# A nanobody against a gammaproteobacterial HPt domain

The target is an HPt (histidine phosphotransfer) domain-containing protein from a Gammaproteobacteria bacterium, and the sequence may cover only one domain of it. The site is almost entirely helical, combining a stretch near the N-terminus with one near the middle of the chain.

Target sequence: MGDQSESVAAQMAALREKYAKKLRGRVEEIQSHWETLQADWQPNLVEELHREAHTIAGTGLTFGFKQLGETARQLEHAIQPLSQSEQPPNEAQSQQIVTLISELQQAVEQSDE

Starting nanobody: QVQLQESGGGLEQPGGSLRLSCATSGVSENALILGWYRQAPGKQRELVATFISGEVPEYADFVEGRFTISRDNAKNTVYLQMNGLRPEDTAVYYCHALVRDPRTGAKYHYWGQGTQVTVSS

Predicted starting complex, target first:
């Protein structure tokens, strides 16, 4: 049974592939939630957006999507002050989030391969 | 030092249930992946269910909603609740962790000793 490391590597590659197939949908959900928040600020949806960014940051880094994971981490940090407040973002905070979501979308397209 | 210890295996009838436990040490904040694999006689080890980054459960397709992975962080234990057992679920079940060394960033796989699950026809 010397092949267990190869079998585990194959299973890890399969997990990475499953994650990659879902990745575009996860980022589309982030964009959709952000658009909803821009139209109607909702503190509970901010908490969900923060959680979505946190999840992508952790799973992206786990599977070796470094740029995706780092961008998601930056997005998570940009959202965190907003999840601790009931106040909507100022213009600078909003532009930062818009920019980071755009960078996240670009990172997903680069990792679709 | 990372340690994984499985328990809860045994003999069941088709349609029965078992709950597997994996006591962990040395993994809590550094585990990227923590979950369960199985190996039936003459087959390669295959993923059953796992947490990714401590929070995201993933299941193999053959699970078909019959198994549930969960964890109790206060007890440093991950569980596999197995319902609707079938004879083809007969295997040794292994706890598995992928752990990142926080000092170096290196990633290491750890395995428990395995626990036998037998589902008689």
């Amino acid at each position: 049974m010397g092949d267990q490391s190869e079998s585990v590597a194959a299973q890890m590659a399969a997990l990475r592939e499953k994650y990659a197939k879902k990745l575009r949908g996860r980022v589309e959900e982030i964009q959709s939630h952000w658009e909803t928040l821009q139209a109607d600020w909702q503190p509970n949806l901010v908490e969900e957006l923060h959680r979505e960014a946190h999840t992508i940051a952790g799973t992206g880094l786990t599977f070796g999507f470094k740029q995706l994971g780092e961008t998601a981490r930056q997005l998570e940090h940009a959202i965190q002050p907003l999840s601790q407040s009931e106040q909507p973002p100022n213009e600078a905070q909003s532009q930062q989030i818009v920019t980071l979501i755009s960078e996240l979308q670009q990172a997903v397209e680069q990792s679709d391969e | 030092q990372v340690q994984l210890q499985e328990s809860g295996g045994g003999l069941e009838q088709p349609g029965g249930s078992l709950r597997l436990s994996c006591a962990t040490s040395g993994v809590s904040e550094n585990a990227l992946i923590l979950g369960w694999y199985r190996q039936a006689p003459g087959k390669q080890r295959e993923l059953v269910a796992t947490f990714i980054s401590g929070e995201v459960p993933e299941y193999a397709d053959f699970v078909e909603g019959r198994f549930t992975i969960s964890r109790d962080n206060a007890k440093n234990t991950v569980y596999l609740q197995m319902n609707g057992l079938r004879p083809e679920d007969t295997a040794v079940y292994y706890c598995h962790a992928l752990v990142r060394d926080p000092r170096t960033g290196a990633k290491y796989h750890y395995w428990g000793q395995g626990t036998q699950v037998t589902v008689s026809s």

All structures and effects on binding here are a prediction model's estimates, and none was measured. Numbering runs sequentially along each chain, with no antibody scheme. Every substitution is in the binder, and each trial was compared with the reference, the best design up to that point.

## The CDR loops around target T62

Trial 1 made I33L+S53Y+K107R. Against the target, this form was predicted to perform better than the starting design. In CDR1, L33 kept the isoleucine's packing on target M12 and T62 and also reached L15. In CDR2, Y53 gave up the serine's hydrogen bonds to target G58 and T62 but packed across G58 and T59, where glycine's lack of a side chain plausibly leaves room for a ring. In CDR3, R107 hydrogen-bonded to the backbone of target L61 and T62, whereas lysine had reached only T62. All three were carried forward, their individual contributions unresolved.

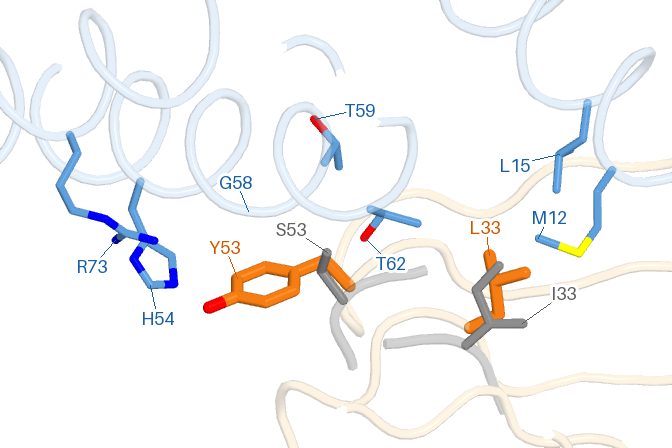
S53Y and I33L near target M12, L15, G58, T59 and T62, with old side chains gray, new ones orange and target residues blue. Here and below, any dashes link polar atoms that lie close in one sampled model; the discussion ignores those that don't recur across predictions.

In trial 2, the predicted outcome of L33R+Y53Q+Y59T+H109Q was a large loss of binding. The variant could not be placed reliably, so its contacts were unknown. Arginine at binder 33 would bring a charge against target M12 and L15, and glutamine at 53 removed the ring, but neither explanation was tested alone.

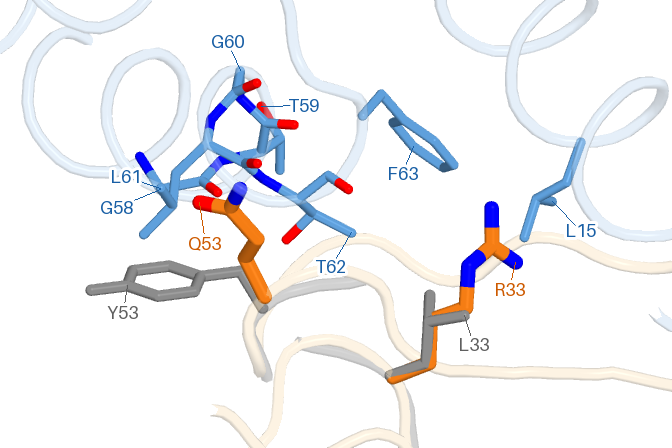
L33R and Y53Q laid onto the earlier design's pose, near target L15, G58, T59 and T62.

Trial 3 tested L32V+E55L+R100L+R107G. Predicted outcome: a large loss of affinity. Again no dependable binding geometry emerged. In the reference, binder L32 and R107 both engaged target L61 and T62, so shortening one and removing the other's side chain may have loosened that edge of the site.

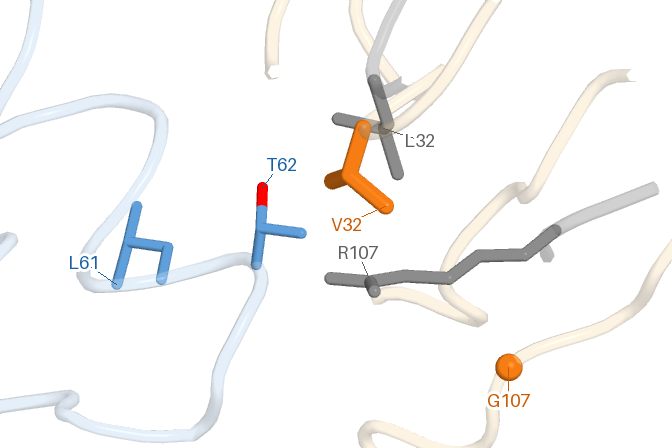
L32V and R107G beside target L61 and T62.

For trial 4's E29S+Y53H+A106E+R107K variant, we'd expect binding to be far weaker than the reference's. The smaller, more polar H53 still touched target G58 but no longer T59, and K107 bonded only to the backbone of target T62. Binder L32 also lost its packing on target L61 and its hydrogen bond to T62. Binder positions 29 and 106 made no steady contact before or after, which pointed toward 53 and 107 as the likelier causes.

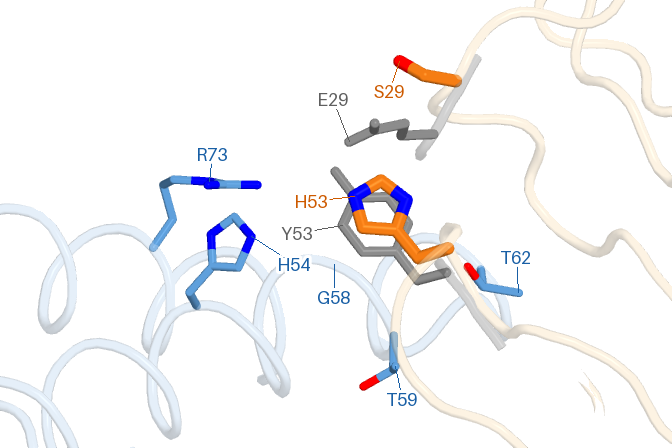
Y53H and E29S, with target H54, G58, T59 and T62.

## CDR2 along target H54 to T59

Trial 5 made G54E+P57I+A106E+Y108H. Against the target, this form was predicted to outperform the reference. Where binder G54 had made no lasting contact, E54 packed on target H54 and hydrogen-bonded to it, a natural pairing of carboxylate and imidazole. Binder Y53 now packed on that histidine too. The other substituted residues stayed clear of the target, making E54 the likeliest contributor, though it was not isolated. Binder L32 lost the same contacts as in trial 4, so those were apparently dispensable. All four substitutions entered the reference.

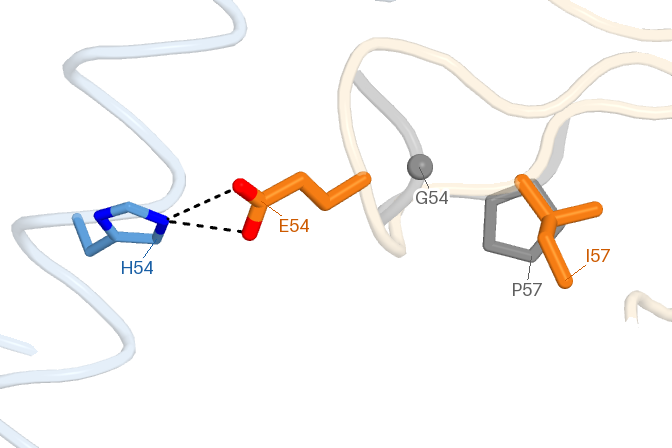
G54E and P57I, with target H54.

In trial 6, the modelled outcome of E54R+E55D+E58M+H108Y was a loss of binding. Binder R54 preserved the hydrogen bond and packing with target H54, while positions 55 and 108 had little or no contact in either form. M58 added packing on target Y19 and K22 but gave up the glutamate's salt bridge to K22. Removing two acids and adding an arginine probably suited this lysine- and arginine-bearing surface poorly. The reference was kept.

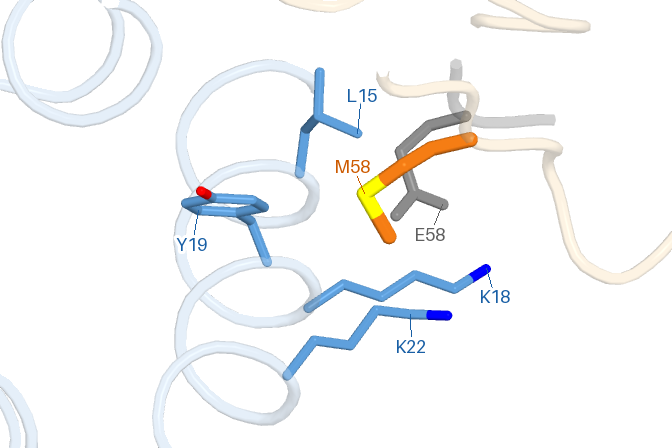
E58M among target L15, K18, Y19 and K22.

Trial 7 tested I52P+Y53H+V56S+Y59M. Predicted outcome: a loss of affinity. Binder I52 had packed on target L15, T59, T62 and F63, whereas proline retained only the F63 packing and made a backbone hydrogen bond to T62. S56 merely grazed target R26 and T59, on which valine had packed. H53 gained a hydrogen bond to target H54, and M59 preserved the backbone bond to target K18. The new polar contacts seemingly did not repay the lost nonpolar packing.

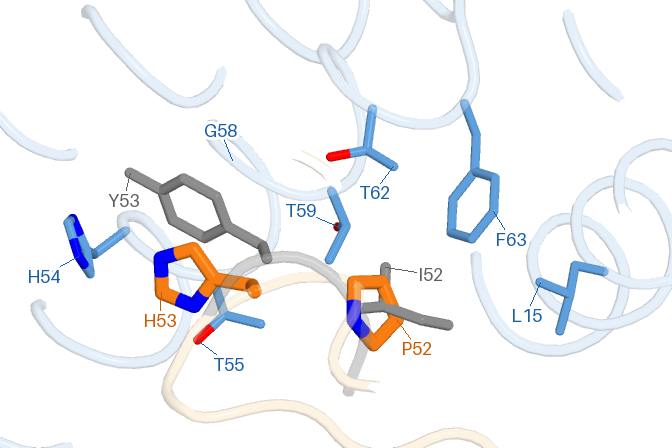
Y53H and I52P near target L15, H54, T59, T62 and F63.

For trial 8's T50I+Y53Q+E54T variant, we'd expect much weaker binding than the reference's. Binder I50 packed on target L15 just as threonine had. Q53 hydrogen-bonded to the backbone of target G58 and still packed there, but lost H54 and T59, while the short T54 made no steady contact. Neither binder position now held target H54, a plausible reason for the drop.

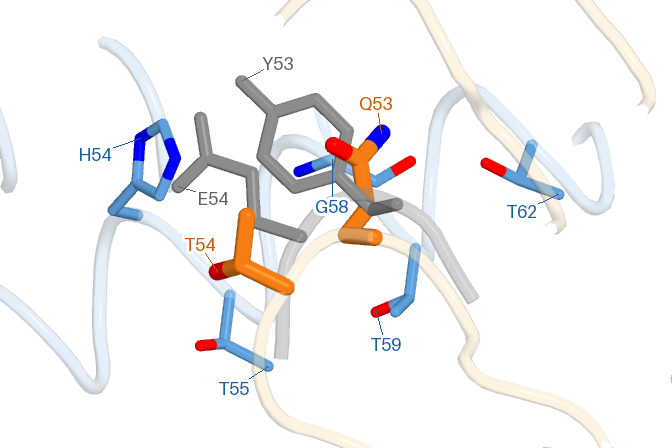
Y53Q and E54T beside target H54, G58 and T59.

Trial 9 made N30G+E54R+E55D+R107Q. Against the target, this form was predicted to perform worse than the reference. Binder R54 again kept the contacts with target H54, position 30 stayed off the interface and position 55 remained marginal. Q107 only brushed target L61 and T62, losing the arginine's hydrogen bonds to their backbone. Either that loss or the charge reversal at binder 54 could have been responsible.

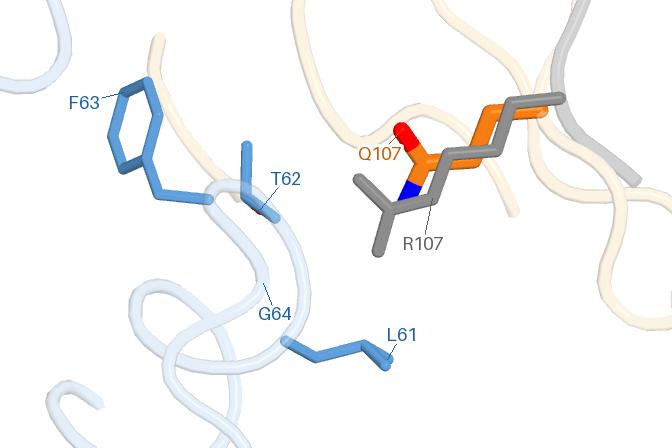
R107Q beside target L61, T62, F63 and G64.

## The patch at target M12, L15 and F63, and its borders

In trial 10, the computed outcome of L32F+I52V+V56Q+E58R was a large loss of binding. No trustworthy complex was obtained. Binder E58 had formed a salt bridge with target K22 and lay against K18, so an arginine there would probably be repelled. Valine at 52 also trimmed a central packing residue, while positions 32 and 56 became bulkier.

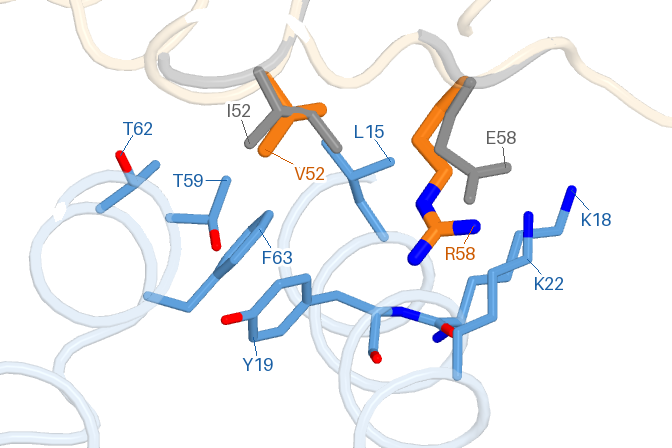
E58R and I52V laid onto the earlier design's pose, near target L15, K18, K22 and F63.

Trial 11 tested L32M+L33F+Y53H+Y59E. Predicted outcome: reduced affinity. Binder M32 packed on target T62 as leucine had, and F33 added target F63 to the leucine's contacts. However, binder T50 and I52 both lost target L15, perhaps displaced by the larger ring. H53 no longer packed on target H54, and E59 lost the backbone hydrogen bond to target K18 despite its complementary charge.

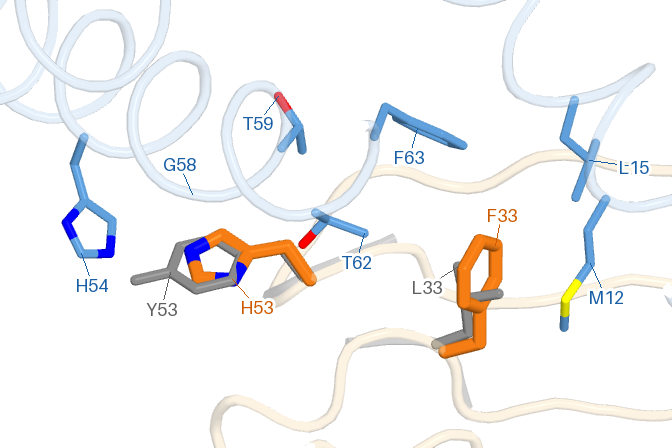
Y53H and L33F near target M12, L15, G58, T59 and F63.

For trial 12's T50M+Y59W+R107W variant, we'd expect binding far below the reference's. Its position on the target was too uncertain to assign contacts. Methionine may have crowded target L15, where binder T50 had packed, and W59 added bulk near target K18. Tryptophan at 107 could hardly reproduce the arginine's multiple hydrogen bonds to the target backbone.

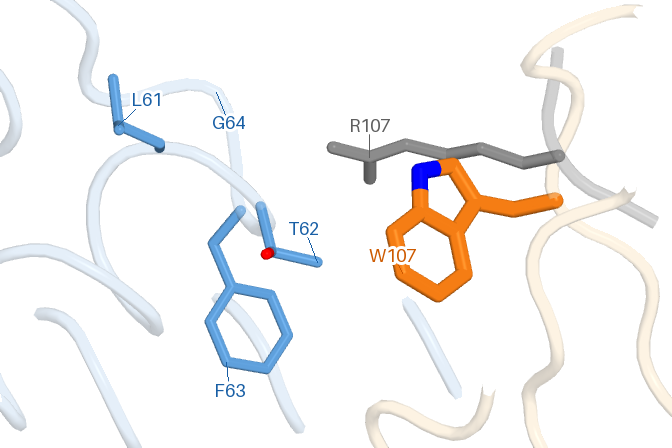
R107W beside target L61, T62, F63 and G64.

## The helix face at target G58 and its flanks

Trial 13 made N30G+A31I+Y53F+D101N. Against the target, this form was predicted to perform better than the reference. Binder F53 retained the tyrosine's packing on target H54, G58 and T59 and added T55. The tyrosine hydroxyl had shown no hydrogen bond to the target, so removing it may have let the ring settle closer. The other three positions made no steady contact, although an effect on loop shape remained possible. Binder R107 lost its packing on target T62 but kept its hydrogen bonds. All four substitutions were carried forward.

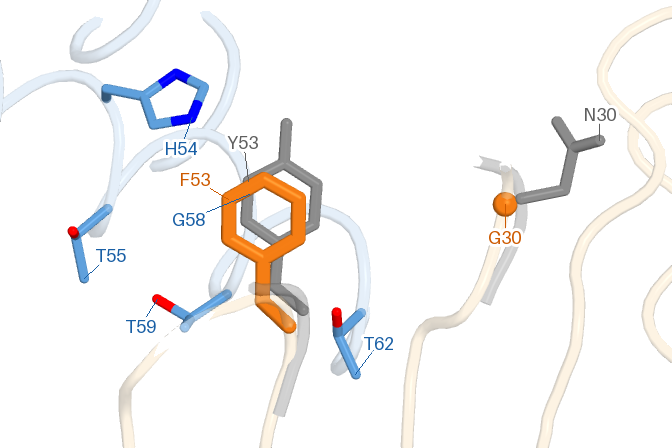
Y53F and N30G, with target H54, T55, G58 and T59.

In trial 14, the predicted outcome of L33N+I52R+F53Y+R107E was a large loss of binding. The model found no convincing placement. Tyrosine at binder 53 had served in earlier references, so the other changes were more suspect. N33 and R52 put polar or charged groups where aliphatic side chains had covered target M12, L15 and F63, and E107 could not donate side-chain hydrogen bonds to backbone carbonyls.

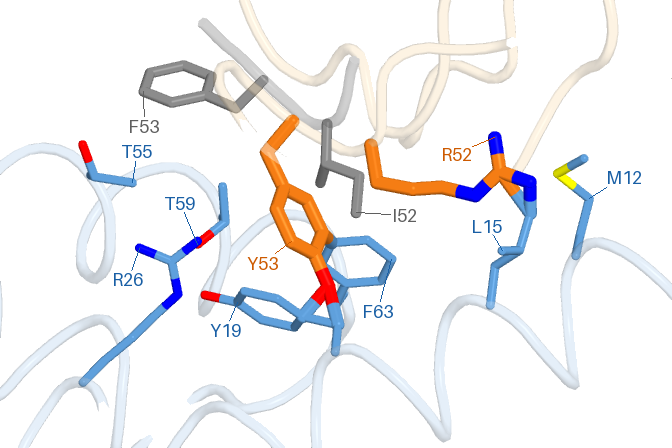
F53Y and I52R near target M12, L15, T59 and F63.

Trial 15 tested L33V+T50S+F53L+E55R. Predicted outcome: a steep loss of affinity. The binding geometry was again unresolved. Three packing residues shrank together, which probably thinned the cover over target M12, L15 and G58. In the reference, binder E55 now formed a salt bridge with target R51, and arginine would have replaced that attraction with like charges.

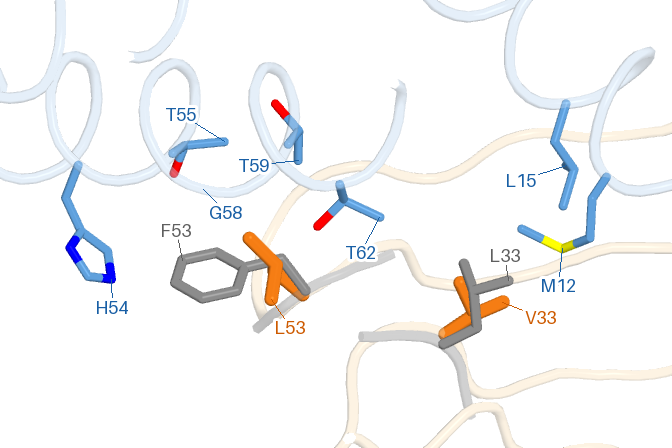
F53L and L33V near target M12, L15, G58 and T59.

For trial 16's E55L+L98F+R107P variant, we'd expect weaker binding than the reference's. In CDR3, F98 packed on target M12, which leucine had only skimmed. However, binder L55 lost the salt bridge to target R51, and P107 lost the hydrogen bonds to target L61 and T62. The added packing apparently fell short of replacing those polar contacts.

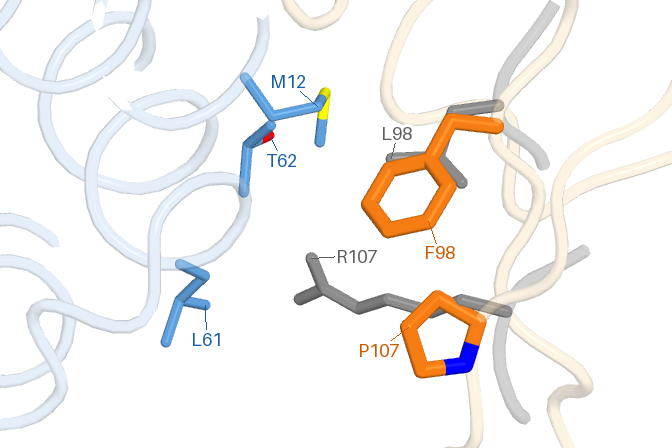
R107P and L98F near target M12, L61 and T62.

## The whole interface

The best design came from trial 13 and carried N30G+A31I+I33L+S53F+G54E+P57I+D101N+A106E+K107R+Y108H. It was predicted to bind far better than the starting nanobody, with a confidently modelled interface.

Final sequence: QVQLQESGGGLEQPGGSLRLSCATSGVSEGILLLGWYRQAPGKQRELVATFIFEEVIEYADFVEGRFTISRDNAKNTVYLQMNGLRPEDTAVYYCHALVRNPRTGERHHYWGQGTQVTVSS

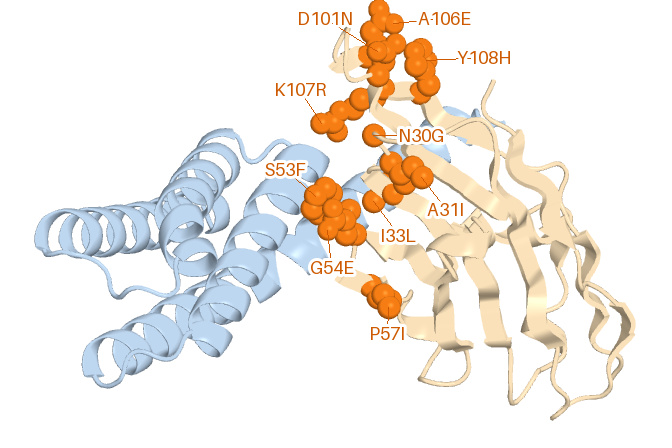
The final complex, with the target pale blue, the binder pale orange and side chains that differ from the start as orange spheres.

The predictions favor an interface carried largely by CDR2, though no substitution was tested alone. At its center they favor medium-sized aliphatic residues, binder L33 and I52, over target M12, L15, T62 and F63, and a phenylalanine or tyrosine at binder 53 across target G58 and T59. Around these they favor acids, with binder E54 at target H54, E55 at R51 and E58 at K22, and an arginine at binder 107 for the backbone of target L61 and T62. Binder framework residues Y37, Q44, R45, L47, D61 and W111, never varied, lined the target's N-terminal helix.

The predictions argue against polar or smaller residues at binder 33 and 52, histidine, glutamine or leucine at 53, positive charge at 54, 55 or 58, and replacing R107. An extra hydrogen bond or packing contact was generally not favored when established contacts were lost alongside it.